# Substitutions in a minibinder against an OmpA-like domain

The target is an OmpA-like domain-containing protein from Alphaproteobacteria.

Target sequence: MAVPTPPEPKAESTASLTTGEDGRLIRVVFDESQSKLPETAKPNLLKLADQVKNQRDVRLQLQAYAGGEDLKSNRARRLSLSRALSVRSFLIESGIRSTRIDVRALGDKTSDEPKNRVDITLAPR

Starting binder sequence: SDLIMEYLKQHPRPKGELIAVARAYKRNGGKIPEKDLLFLKKHFGFYEIEHASDFLEMVLEALAAQ

Folding the sequences together gives this model.
């Protein structure tokens, strides 16, 4: 008896915009030492913006990180800030009001991998 | 290195005010008046004051490199 359900689709492209209740909506991974928003992240960010632009009570928090063996903590914080601003700029250009986007530049203060990332979560009210 | 300046080119409306805030920050010995902190939170979404100070240092560095 064959199971006609589609096999587990392996990484069918990018992160889904459908969200669980764990609070993380999207993770954007950056190349080491870079803060330019990857082109591959833009479609999912646009989908997120479209999903939330009509939910006026939704606020987003960008939790940005940076890491590298030769990267000191103060420089990691600056790089993570630049990454958060790159993501924030794209969300604003995509129609999200600037007052709905909070930034936390956390530098190397993460135990999760990959360190070079921005996580987008629902901001606490 | 010039990411701050690229960001400001995309969002020119607060650029003049941001430059004035950064210069006042420098003149005030690294202190941010409450009015300027509210501006930074509104337009740049900073959650903590440390991030505002780091951002203004980056702005000042970028302006000096012009």

All structures here are predicted, and every change in binding is a computational judgment of those structures rather than a measurement.

## Variant 1: E48R

Binder loop residue E48 forms a salt bridge with target R104. In the prediction, E48R seems to diminish affinity. The variant cannot be placed reliably on the target, plausibly because two arginines now repel where opposite charges paired. The starting design remains the incumbent, the best so far.

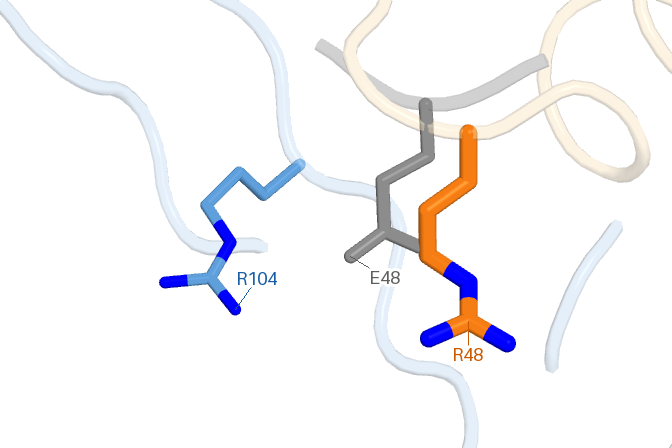
E48R beside target R104, with the old side chain gray, the new one orange and the target blue. These views use one predicted model apiece and draw its polar contacts as dashes; the text follows the consensus of the predictions, so the two can differ.

## Variant 2: H51D

In binder helix 4, H51 rests against target R104 and hydrogen-bonds to the backbone of A105. Provided H51D is present, the binder's hold on the target is predicted to stay about the same. Aspartate keeps the R104 contact but loses the hydrogen bond; attraction to the arginine may offset that loss. The incumbent keeps H51.

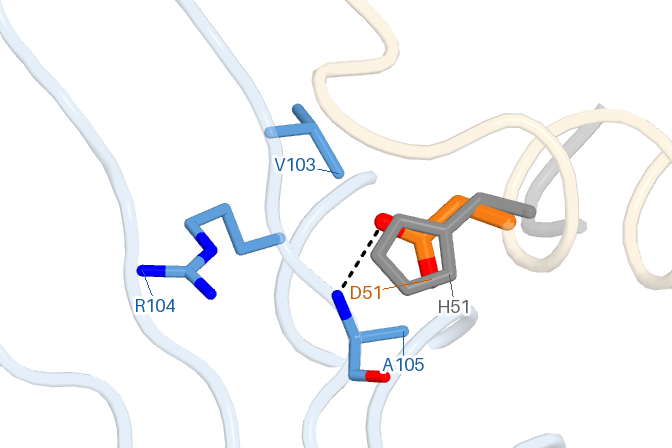
H51D with target V103, R104 and A105.

## Variant 3: E57K

E57, also in binder helix 4, only grazes target R78. E57K probably leaves the modelled binder attached about as tightly. Lysine finds no lasting partner on the target, suggesting that this position is too peripheral for its charge to matter much. The substitution is not kept.

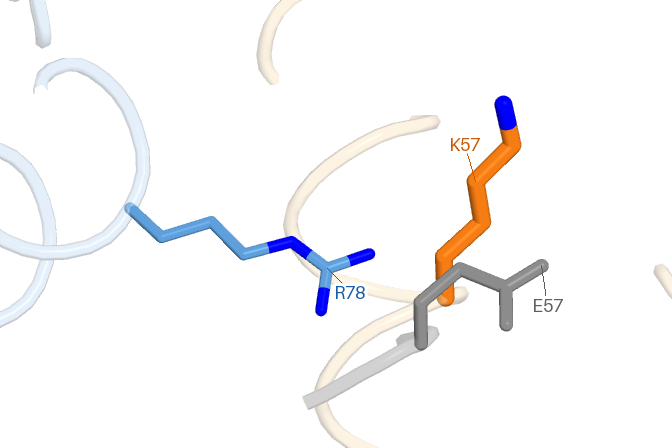
E57K with target R78.

## Variant 4: E61D

Further along binder helix 4, E61 makes a salt bridge with target R78. E61D seems to leave predicted affinity intact. The shorter acid still reaches R78, which may be why it is tolerated, even though binder Y7 loses its contact with target L85 and binder H11 its hydrogen bond to target S89. The incumbent is unchanged.

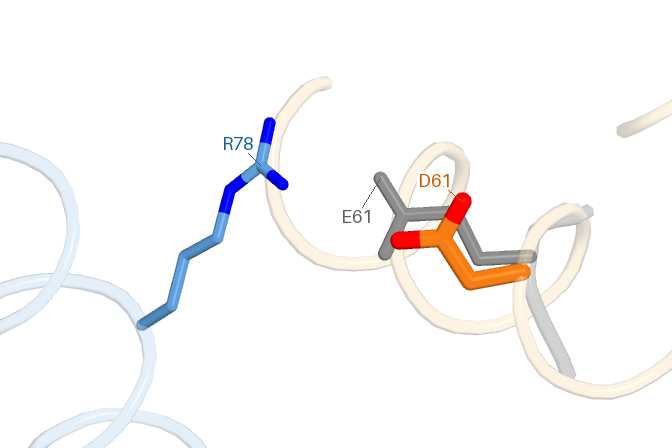
E61D with target R78.

## Variant 5: F46Y

Binder loop residue F46 lies against target L81. With F46Y present, the binder's hold is expected to loosen. No dependable bound arrangement emerges, and the variant is dropped. Tyrosine adds only a hydroxyl, so this hydrophobic spot may tolerate neither extra polarity nor extra length.

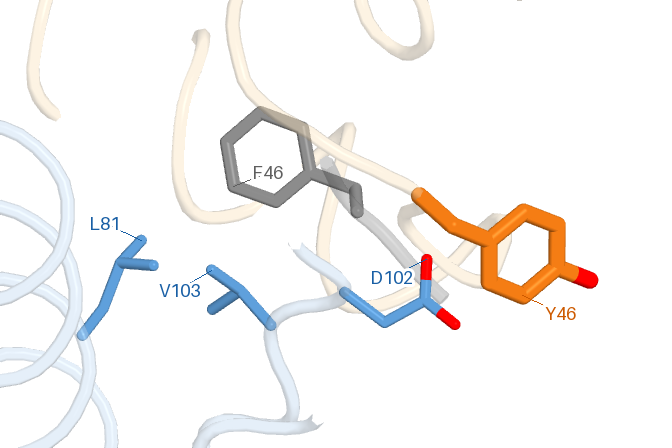
F46Y with target L81, D102 and V103.

## Variant 6: F46I

Here the binder's ring against target L81 gives way to a smaller, branched side chain. F46I probably leaves the binder gripping more tightly, by the prediction. Isoleucine lightly brushes target L81 and V103, and neighbouring binder Y47 gains a hydrogen bond to target Q61. A compact nonpolar residue may let the loop settle better along the target's strands. This variant becomes the incumbent.

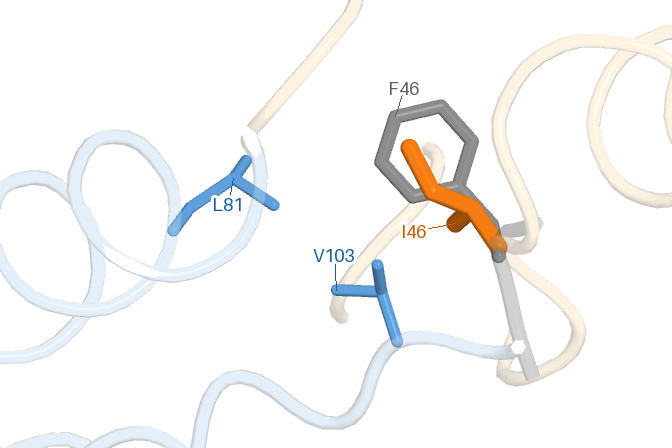
F46I with target L81 and V103.

## Variant 7: M58L

M58 in binder helix 4 nestles against target R78 and L81. M58L seems to diminish computed affinity. The binder's placement becomes uncertain, perhaps because branched leucine cannot follow the target helix as the longer, flexible methionine does. M58 stays.

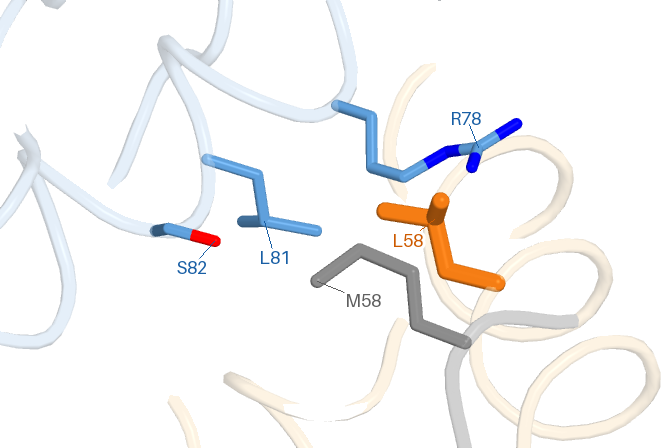
M58L with target R78, L81 and S82.

## Variant 8: E48H

This substitution puts histidine in place of the binder glutamate that pairs with target R104. Provided E48H is present, the modelled hold on the target will loosen. Histidine merely skims target V103 and R104, while binder Y47 switches its hydrogen bond from target Q61 to R59. Both replacements at position 48 remove the negative charge, the likely common cause of their setbacks. E48 stays.

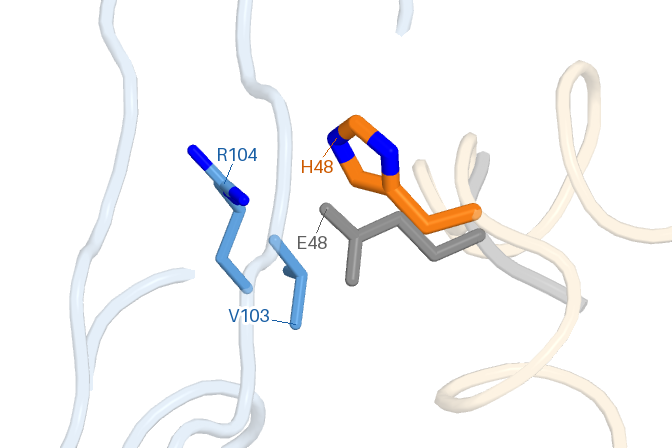
E48H with target V103 and R104.

## Variant 9: L3F

In the incumbent, L3 of helix 1 sits against target S82. L3F probably leaves the binder attached far more tightly in the computed complex. Phenylalanine keeps the S82 contact and also reaches target L85, so the larger ring plausibly buries more nonpolar surface on the target helix. L3F joins F46I in the incumbent.

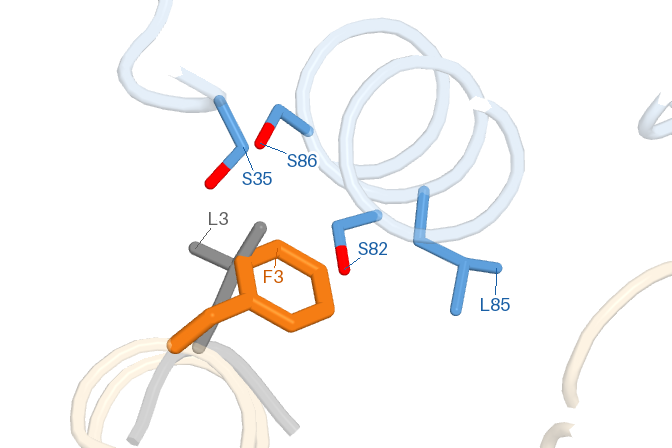
L3F with target S35, S82, L85 and S86.

## Variant 10: Q10Y

Q10 in binder helix 1 has no consistent contact with the target at this stage. Q10Y seems to lower predicted affinity. Tyrosine gains no stable contact, and binder K41 loses both its salt bridge to target D102 and its proximity to the like-charged target R59. The effect may be indirect, as the local contacts do not explain it. Q10 is retained.

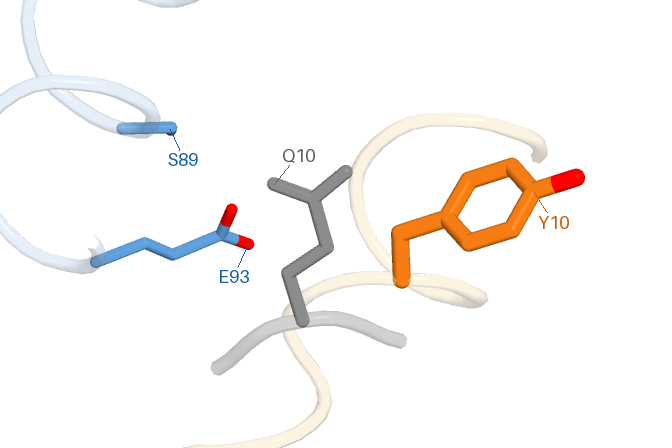
Q10Y with target S89 and E93.

## Variant 11: I46E

The incumbent's loop residue I46 now rests on target L81. With I46E present, the binder's hold is predicted to loosen sharply. The variant has no trustworthy docked position, likely because a charge is costly to bury beside leucine. Together with F46Y, this suggests that position 46 needs a nonpolar side chain. I46 stays.

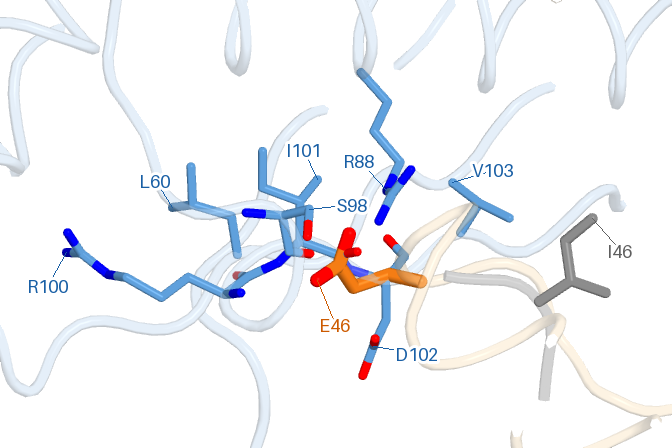
I46E laid onto the earlier design's pose, with target residues including R88, I101, D102 and V103.

## Variant 12: F55H

F55 in binder helix 4 covers target L81 and L85. F55H probably leaves the modelled binder holding on far less tightly. Its position on the target is no longer well defined. Histidine is smaller and more polar than phenylalanine, and presumably makes a poor partner for the leucines. The incumbent keeps F55.

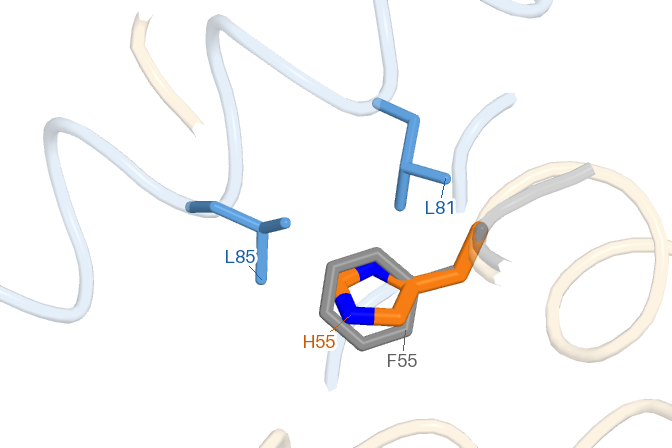
F55H with target L81 and L85.

## Variant 13: E61S

Binder E61, still paired with target R78, is exchanged for a short, neutral residue. E61S seems to diminish predicted affinity greatly. No reliable complex results, and the variant is set aside. Since aspartate is tolerated here and serine is not, the negative charge appears to matter more than the acid's exact length.

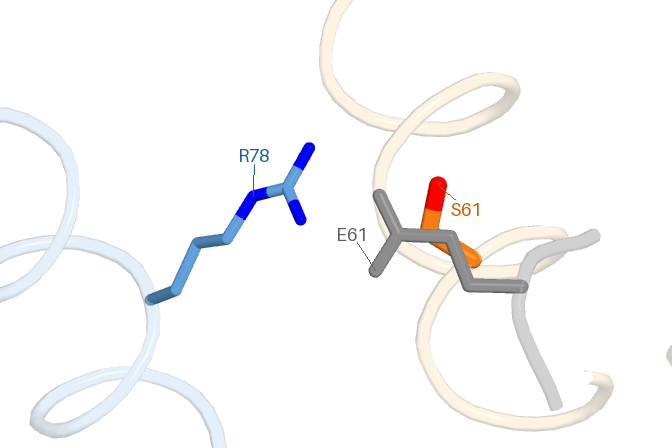
E61S laid onto the earlier design's pose, with target R78.

## Variant 14: F44H

F44 in binder helix 3 makes only glancing contact with target L85, R88 and V103. Provided F44H is present, the binder's hold is expected to tighten. Histidine touches the same residues just as lightly, so the contacts do not account for the gain, though a more polar ring might suit the surroundings of R88. The incumbent now carries L3F, F44H and F46I.

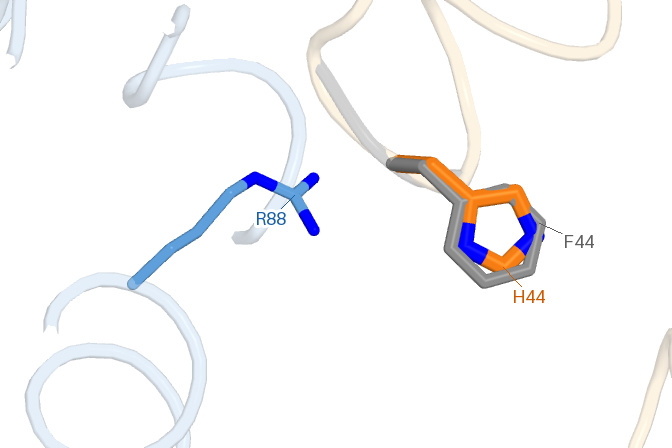
F44H with target R88.

## Variant 15: K42E

K42, in the same binder helix, brushes target R88, S98 and T99. K42E probably leaves the binder less tightly bound in the prediction. Glutamate keeps those faint contacts, but binder I46 no longer leans on target L81, nor binder Y47 on target R104. A shift in the adjoining loop may be responsible. K42 stays.

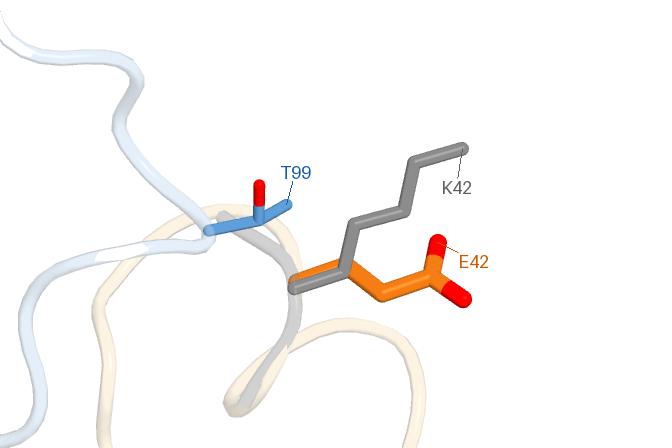
K42E with target T99.

## Variant 16: H11L

Binder loop residue H11 lies against target S89 and hydrogen-bonds to it. H11L seems to cut computed affinity steeply. Leucine cannot form that bond and makes no persistent target contact, and binder I46 and Y47 again lose their packing against target L81 and R104. Because E61D loses the same hydrogen bond at no clear cost, the wider loss of packing likely contributes. H11 is retained.

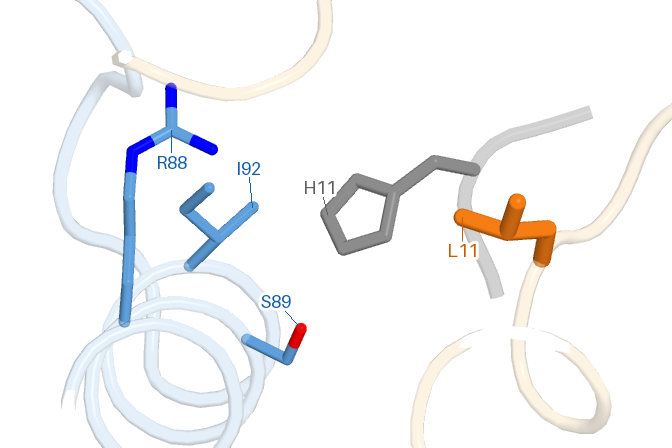
H11L with target R88, S89 and I92.

## Variant 17: K41R

K41 in binder helix 3 forms a salt bridge with target D102 while sitting near the positive target R59. With K41R present, the predicted hold stays roughly level. Arginine reproduces both the attraction and the repulsion, presumably leaving their balance unchanged. The incumbent keeps lysine.

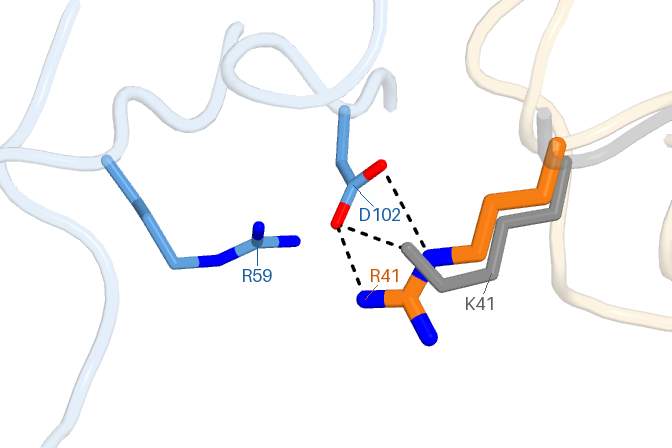
K41R with target R59 and D102.

## Variant 18: H51N

Binder H51 now contacts target R104 and A105 and still hydrogen-bonds to the A105 backbone. H51N probably leaves the modelled binder gripping more tightly. Asparagine keeps both interactions with A105 but gives up R104. Binder E48 takes over from Y47 in packing against target R104, and binder D54 gains contact with target R78. The small amide may preserve the bond that aspartate loses while letting its neighbours draw closer. H51N enters the incumbent.

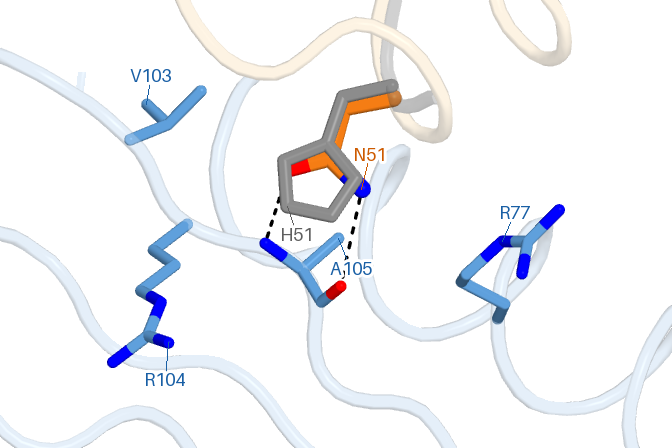
H51N with target R77, V103, R104 and A105.

## Variant 19: K42E with N51 present

In the updated incumbent, K42 still only skims target R88, S98 and T99. This time K42E seems to leave predicted affinity intact. Glutamate makes the same light contacts and is not adopted. The contrast with variant 15 suggests that the cost of a peripheral substitution can depend on the rest of the binder.

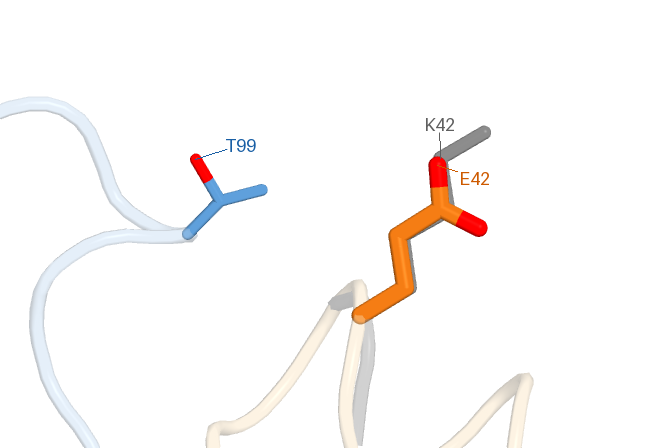
K42E with target T99.

## The resulting design

The best design overall is variant 18, which combines L3F, F44H, F46I and H51N. It is predicted to bind far better than the starting design, and its interface is modelled with confidence.

Final binder sequence: SDFIMEYLKQHPRPKGELIAVARAYKRNGGKIPEKDLLFLKKHHGIYEIENASDFLEMVLEALAAQ

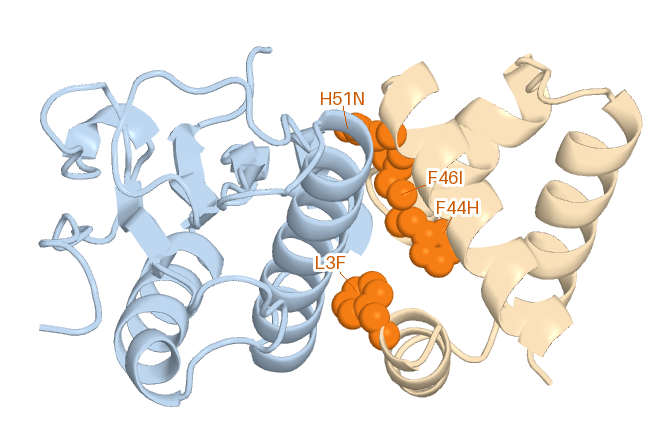
The whole final complex, with the target pale blue, the binder pale orange and the side chains that differ from the start as orange spheres.

## What this target wants from a binder

The predictions favor nonpolar cover for the target helix bearing L81 and L85: phenylalanine at binder positions 3 and 55, compact isoleucine at 46, and flexible methionine at 58, beside target R78. Around this patch they favor acids facing the target's arginines, with glutamate at 48 for R104 and either glutamate or aspartate at 61 for R78. Binder E50 and D54 also pair with target R77, though no variant tests them.

Among the other polar positions, the predictions favor histidine at 11 for target S89 and asparagine at 51 for the backbone of target A105. Histidine is preferred to phenylalanine at 44, for unclear reasons, and either lysine or arginine at 41 can pair with target D102.

The changes to avoid most, by these predictions, are a charge at 46, a polar ring at 55, loss of the acid at 61 and leucine at 11. Tyrosine at 10 or 46, leucine at 58 and removal of the acid at 48 are also disfavored, while reversing the charge at 42 or 57 brings no expected gain.